The starting design is a nanobody that sits against a 4'-phosphopantetheinyl transferase domain-containing protein from Umbelopsis, touching it with all three CDR loops and part of the framework. Every structure and every change in binding described here comes from computation rather than measurement.

Target: MLLGIGVDIVHLPRIAKILTRRQNNCHLLCRRILSSKEQADFQARFPNAVKSNHTEADPNVVRFLATCWSIKEAMYKAMYPERKLTWKEVTVDRIAGGKPRAILAGQDKSIHTHISVSHDGDYAVAYAVIEKL

Starting nanobody: QVKLQESGGGLVQPGESLTLSCAVSVRGFSKYFVGWYRQAPGKQREMVASIMTESIIYYLDSVKGRFTVSRDNTKNTVKLQMNSLKPEDTAIYYCNAGPLDPADDRNYWGQGTQVTVSS

A model of the two together, with the target as the first chain:
């Protein structure tokens, strides 16, 4: 049974601007939108990006955060209004071959999520399809 | 698969200029972000300049106005023009590239080229 479909489009310059606008913006954004597992992965990959006076817009960091942001927004739209997901209820990781997937908290193994992402120019897009088997 | 080859490093005097070049062997180069990083002995690697998209170009504060990053998508090259070089610019400079496509989280590094500005 299809529970919902969501799509989100992210303008990459907006993410880059958030990261560079003020000191600690990368750290604060990570704390706001990433689950604990994602924060650990982010820190392992980008140890300098979380420092308190970092204002750099590293393309690798922008790509990571834009991907997480767009997937979580797509997931939210797929479940809204029946379930209002929080940022922390969704964990984005990657399977073999690098394809992103979204793991939803709540342990209902009948809920399956399907993610697709793409990019063109200044935009990234994420699609989420959520079904109950 | 994806290979990056830097060139153009060397020994220069303060105030002189160098141009670093990076050849990037990849299909669809225009869909890759590119950048230059540097690492001095005993220091952490730092991003010097990058082009994520035409709208997102970054420069480290200490090099703004002196360094210019550019790319040529027909030749698959990235350049770093370094003007008014200072002894503190001495480092190994690395080319970096990765796909913009969020379905792919890889990035690639060159071997580095030494830039030495005499004191």
């Amino acid at each position: 049974m299809l529970l919902g479909i969501g799509v989100d489009i992210v303008h990459l310059p907006r993410i880059a601007k958030i990261l560079t606008r003020r000191q600690n913006n990368c750290h604060l954004l990570c704390r706001r939108i990433l689950s604990s597992k994602e924060q650990a992965d982010f820190q392992a990959r980008f140890p300098n990006a979380v420092k308190s006076n970092h204002t750099e817009a590293d393309p690798n960091v922008v790509r990571f955060l834009a991907t997480c942001w767009s997937i979580k927004e797509a997931m939210y739209k797929a479940m809204y209004p029946e379930r209002k997901l929080t940022w922390k209820e969704v964990t984005v990781d990657r399977i073999a071959g690098g394809k992103p997937r979204a793991i939803l908290a709540g342990q209902d193994k009948s809920i399956h999520t399907h993610i697709s992402v793409s990019h063109d120019g200044d935009y990234a897009v994420a699609y989420a399809v959520i079904e109950k088997l | 698969q994806v290979k990056l080859q830097e060139s153009g490093g060397g020994l220069v005097q303060p105030g002189e200029s160098l141009t670093l070049s990076c050849a990037v062997s990849v299909r669809g180069f225009s869909k890759y972000f590119v950048g230059w990083y540097r690492q001095a002995p005993g220091k952490q690697r730092e991003m010097v300049a990058s082009i994520m998209t035409e709208s997102i170009i970054y420069y480290l504060d200490s090099v703004k106005g002196r360094f210019t990053v550019s790319r040529d998508n027909t030749k698959n090259t990235v350049k770093l023009q370094m003007n008014s070089l200072k002894p503190e610019d001495t480092a190994i400079y690395y080319c970096n590239a990765g796909p913009l496509d969020p379905a792919d989280d890889r990035n690639y590094w060159g071997q580095g080229t030494q830039v030495t500005v005499s004191s």

Residues are numbered sequentially along each chain, without an antibody numbering scheme. The binder's CDR1 and CDR2 cover the target's helical residues P59, N60 and R63, and CDR2 also reaches L12, P13 and D122. CDR3 lies along the target's strand from V117 to H119 and meets R45, R63 and R94. Each design is compared with the parent sequence, the best one so far.

T53S is predicted to leave the nanobody a much weaker binder. In CDR2, T53 both hydrogen-bonds to the target's D122 and packs against it. Serine keeps the bond but loses the packing, which suggests that threonine's methyl group helps seat the loop. The parent sequence stays.

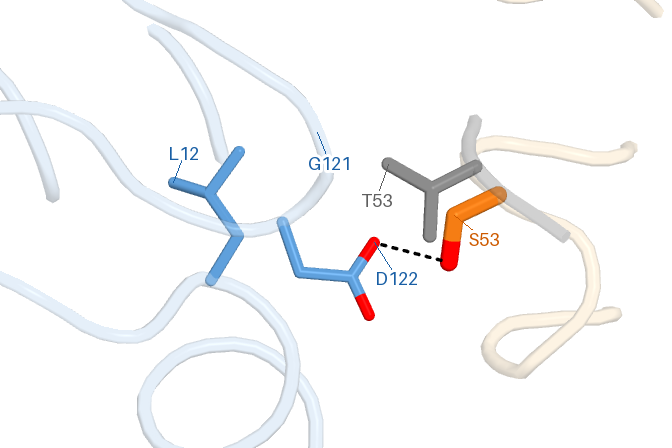
T53S near target L12, G121 and D122, with the old side chain gray, the new one orange and target residues blue. Dashes in these pictures mark polar contacts in a single prediction; the discussion ignores those that don't recur across predictions.

Given F33W, I56L and D104G, predicted binding drops. The larger W33 in CDR1 keeps target R63 but loses P59 and N60. L56 in CDR2 trades target L12, P13 and A16 for V62, and G104 in CDR3 loses the backbone hydrogen bond to R63. The binder shifts, giving up framework hydrogen bonds to target D58 and N48. No single mutation can be blamed, and none is kept.

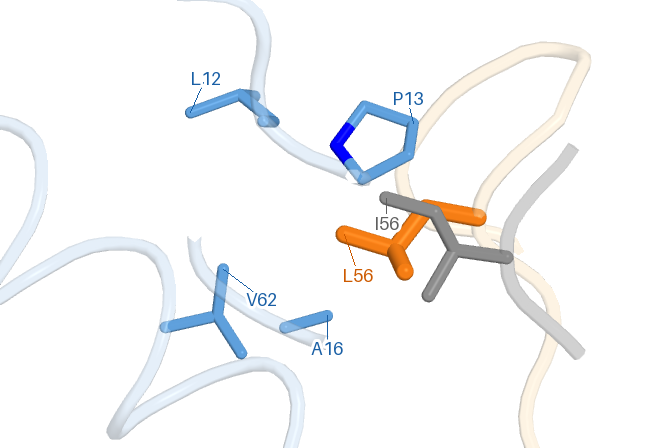
I56L with target L12, P13, A16 and V62.

The M52E, G98E, P102S variant is expected to bind far less avidly than the parent sequence. It has no reliable pose, so we reason from the old contacts. M52 lies against target P59, V62 and R63, while P102 fits against T67 and V117 to H119. Putting charged or polar groups into these packed sites may be costly, though binder G98, which only grazes R63, changes too. All three are discarded.

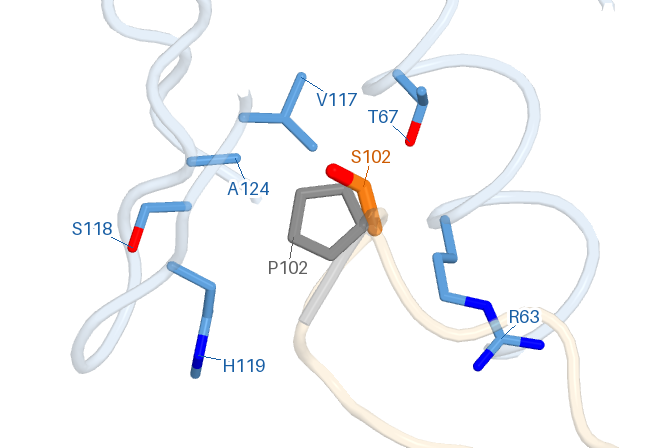
P102S laid onto the earlier design's pose, with target R63, T67, V117, S118 and H119.

Here S55F, Y58L and L100A sharply lower predicted binding, and the placement becomes uncertain. Phenylalanine cannot make the hydrogen bond from binder S55 to target D122. The other mutations shrink side chains that rest on target E56 and H119. Any of these could matter, and the parent sequence stands.

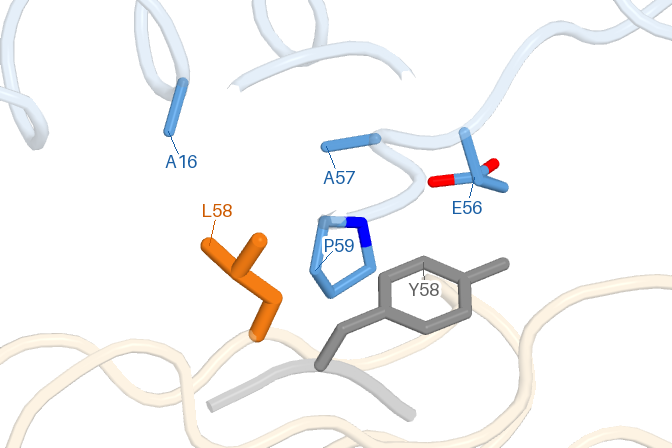
Y58L with target A16, E56, A57 and P59.

Variant S50N shows a large loss in computed affinity and is set aside. The small S50 in CDR2 sits against the ring of target P59. With asparagine no dependable pose emerges, perhaps because there is little room for a longer side chain.

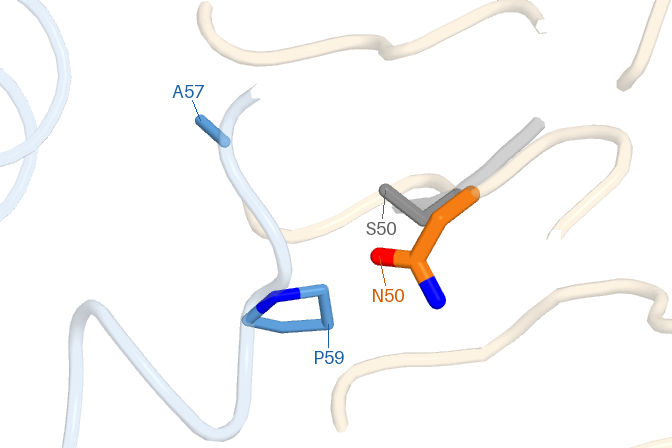
S50N with target A57 and P59.

S50L, S55T and D104E together leave a much weaker binder in the model, with no convincing placement. Leucine again adds bulk beside target P59. Threonine adds a branch next to D122, and glutamate lengthens a residue whose backbone bonds to R63. Crowding at binder position 50 would fit, but it is not isolated here. We keep the parent sequence.

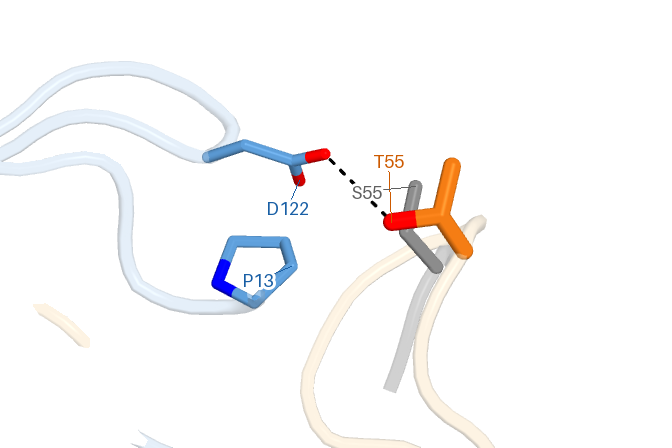
S55T with target P13 and D122.

With D105Y, predicted binding drops steeply. D105 in CDR3 forms salt bridges with target R45 and R94, and a bulky, neutral tyrosine can replace neither. The pose is no longer trustworthy, consistent with this charge pairing anchoring the loop. Aspartate stays.

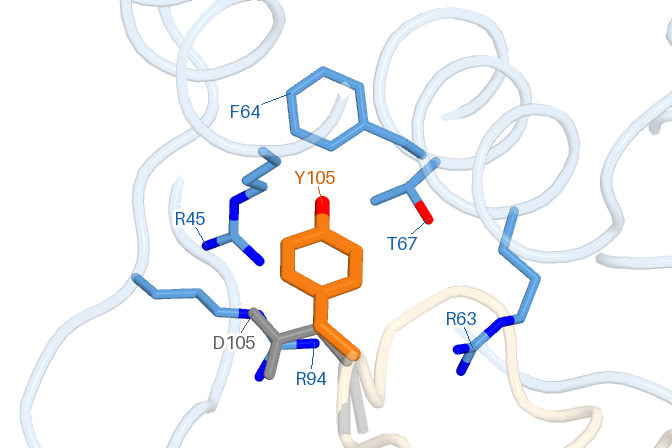
D105Y with target R45, R63, F64, T67 and R94.

The I56V, A103S, R106G variant is predicted to bind more avidly than the parent sequence. V56 keeps only target P13, while binder M52 now reaches L12. S103, like alanine, just brushes the target around R94 and V117. G106 retains the backbone hydrogen bond to target R63, so that bond needs no arginine side chain. Removing a positive charge near the target's arginines may help, though the contacts do not explain the gain, and binder N107 even loses its hold on N60. This design becomes the parent sequence.

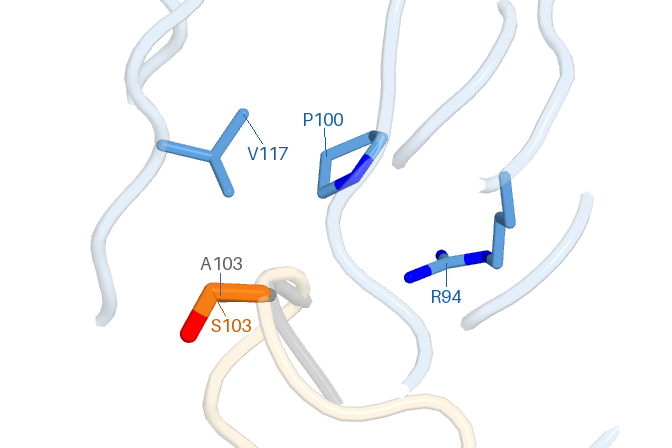
A103S with target R94, P100 and V117.

Here F33M, V56N and S103H greatly lower expected binding and leave the pose unresolved. The binder gives up an aromatic ring over target P59, N60 and R63, puts an amide against P13, and brings a bulky ring toward V117. Their effects cannot be separated, and none is carried forward.

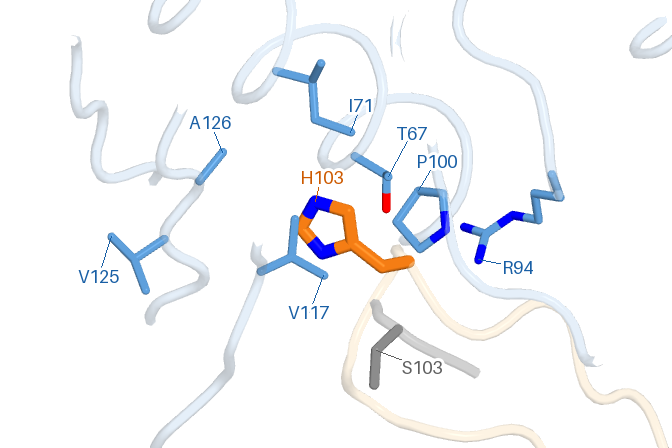
S103H laid onto the earlier design's pose, with target T67, R94, P100 and V117.

Variant T53S, now on the new parent sequence, shows a large loss in predicted affinity. Again the hydrogen bond to target D122 survives and the packing goes. The neighbouring binder M52 also slips away from L12 and R63. A hydroxyl alone seems insufficient here, so threonine remains.

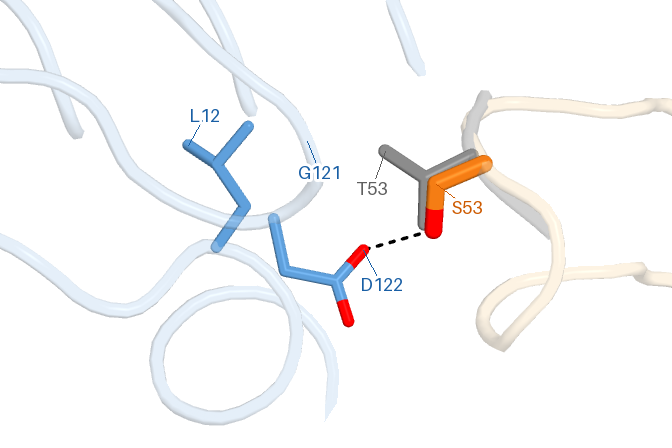
T53S with target L12, G121 and D122.

Y58W is predicted to leave a far weaker binder, with no reliable pose. Y58 in CDR2 rests on the target loop at E56. Tryptophan is also aromatic, but it is wider and lacks the hydroxyl, so the site may need tyrosine's particular shape and polarity. The mutation is dropped.

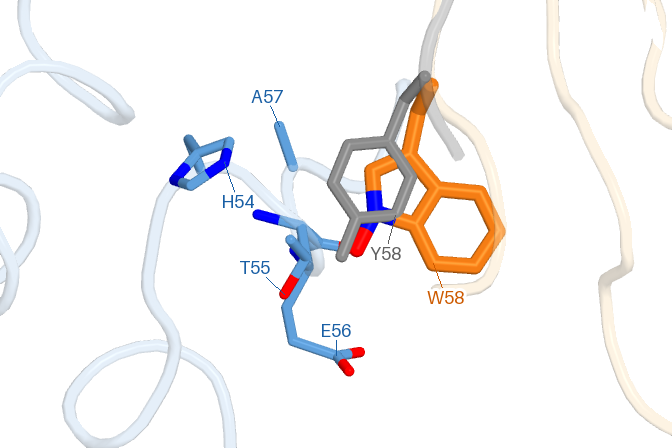
Y58W with target H54, T55, E56 and A57.

Given S55D, G98I and S103L, computed binding falls steeply and the placement is again doubtful. Aspartate puts a negative charge beside target D122, where serine made a hydrogen bond. The other mutations enlarge small CDR3 residues near target R63 and V117. Repulsion and crowding are both plausible, and the parent sequence is unchanged.

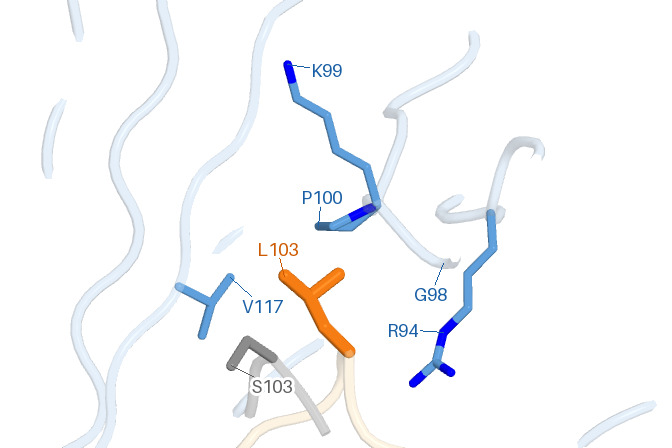
S103L with target R94, G98, K99, P100 and V117.

The M52L, V56T, N107G variant is expected to bind more avidly than the parent sequence. L52 lets go of target R63 but keeps L12, P59 and V62, a nonpolar patch that suits leucine. T56, shaped much like valine, still rests on P13, and G107 only skims N60 and R63. Elsewhere, binder Y37 gains packing on target D58, D101 gains it on S118, and D105 adds a backbone hydrogen bond to R45. The gain belongs to the set, which becomes the parent sequence.

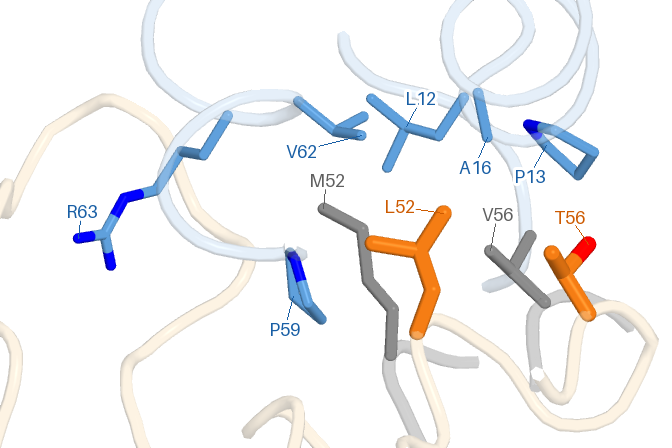
M52L and V56T with target L12, P13, P59, V62 and R63.

Here T53S, D101F and G106E markedly lower predicted binding. S53 keeps both its bond and its packing with target D122 this time. F101 leaves target S118 and H119 for a site around T67, V92 and V117, and E106 loses the backbone bond to R63. The pose shifts, pulling binder F33 off P59 and N60. New hydrophobic contacts need not pay when the existing arrangement is disturbed. None of these mutations is kept.

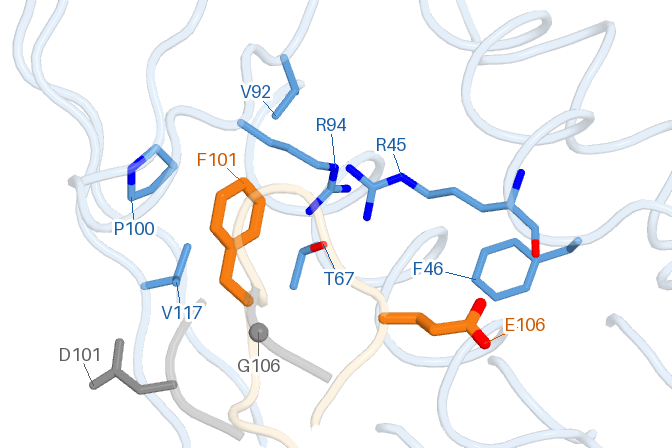
D101F and G106E, with the old binder laid onto the new pose, near target R45, T67, V92, R94 and V117.

Variant G107S shows a gain in predicted affinity. Serine, at the end of CDR3, hydrogen-bonds to target N60, which glycine scarcely reached. This restored bond probably explains the gain, even though binder M47 loses contact with target E56. The design becomes the parent sequence.

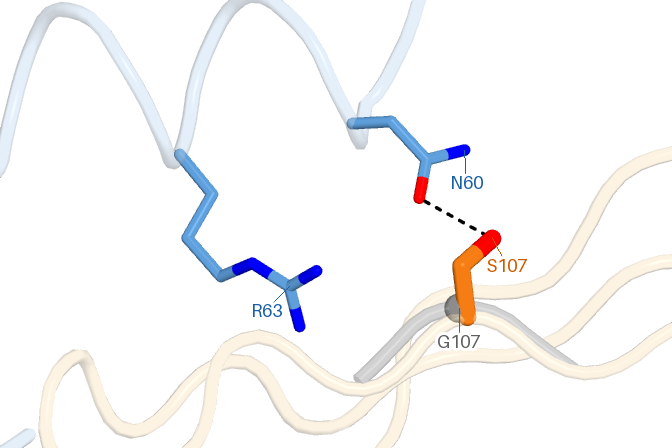
G107S with target N60 and R63.

K31N, F33H and D101N leave a much weaker binder by prediction. K31 in CDR1 is by now only loosely near target D120, and asparagine settles on H119. H33 keeps target P59 and N60 but loses R63, while N101 keeps S118 but loses H119. The thinner packing may be responsible, and the parent sequence stays.

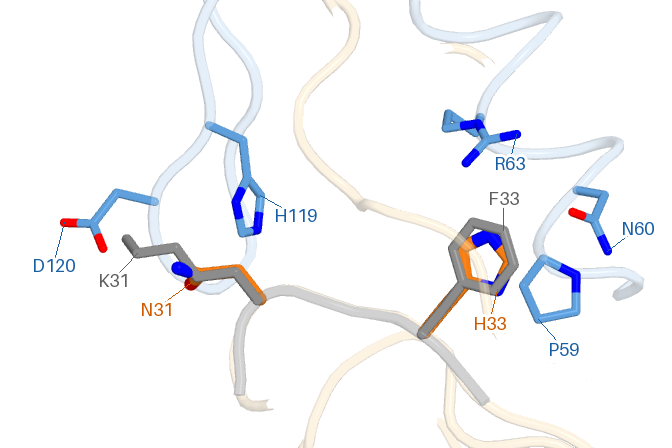
F33H and K31N with target P59, N60, R63, H119 and D120.

With L100S, modelled binding drops sharply. Serine still touches target H119 and even adds a hydrogen bond to it. However, binder S55 loses its bond to D122, D101 leaves S118, and P102 leaves A124. Leucine's bulk may hold the surrounding contacts in place, so it is retained.

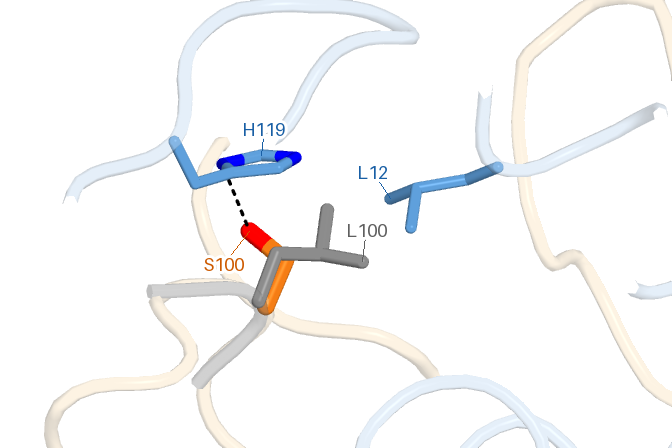
L100S with target L12 and H119.

The best design overall carries M52L, I56T, A103S, R106G and N107S. It is predicted to bind far better than the starting design, and its interface is modelled with confidence.

Final nanobody: QVKLQESGGGLVQPGESLTLSCAVSVRGFSKYFVGWYRQAPGKQREMVASILTESTIYYLDSVKGRFTVSRDNTKNTVKLQMNSLKPEDTAIYYCNAGPLDPSDDGSYWGQGTQVTVSS

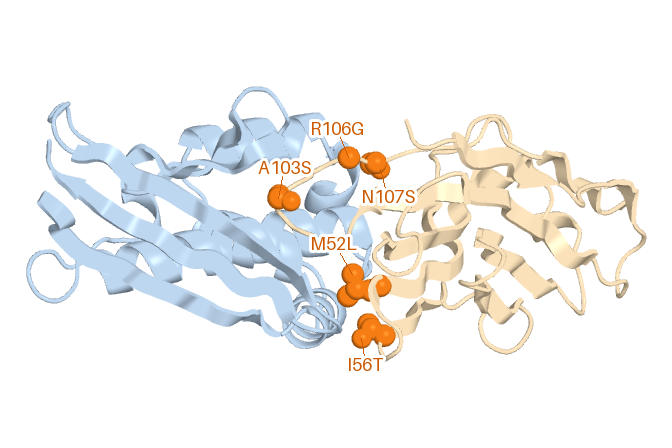
The final complex, with the target pale blue, the binder pale orange and side chains that differ from the start as orange spheres.

For this target, the predictions favor close packing around P59, with binder F33, a small S50 and a nonpolar L52. They favor T53 and S55 as hydroxyl partners for target D122, and Y58 against the loop at E56. In CDR3, they favor L100, D101 and P102 along the target's strand, an acidic D105 between R45 and R94, backbone hydrogen bonds to R63, and S107 bonding to N60.

The clearest changes to avoid, each tested alone, are serine at binder position 53 or 100, asparagine at 50, tryptophan at 58 and tyrosine at 105. The predictions also lean toward compact residues at binder positions 56, 98, 103 and 106, and away from negative charge beside target D122, although that evidence comes only from combined mutations.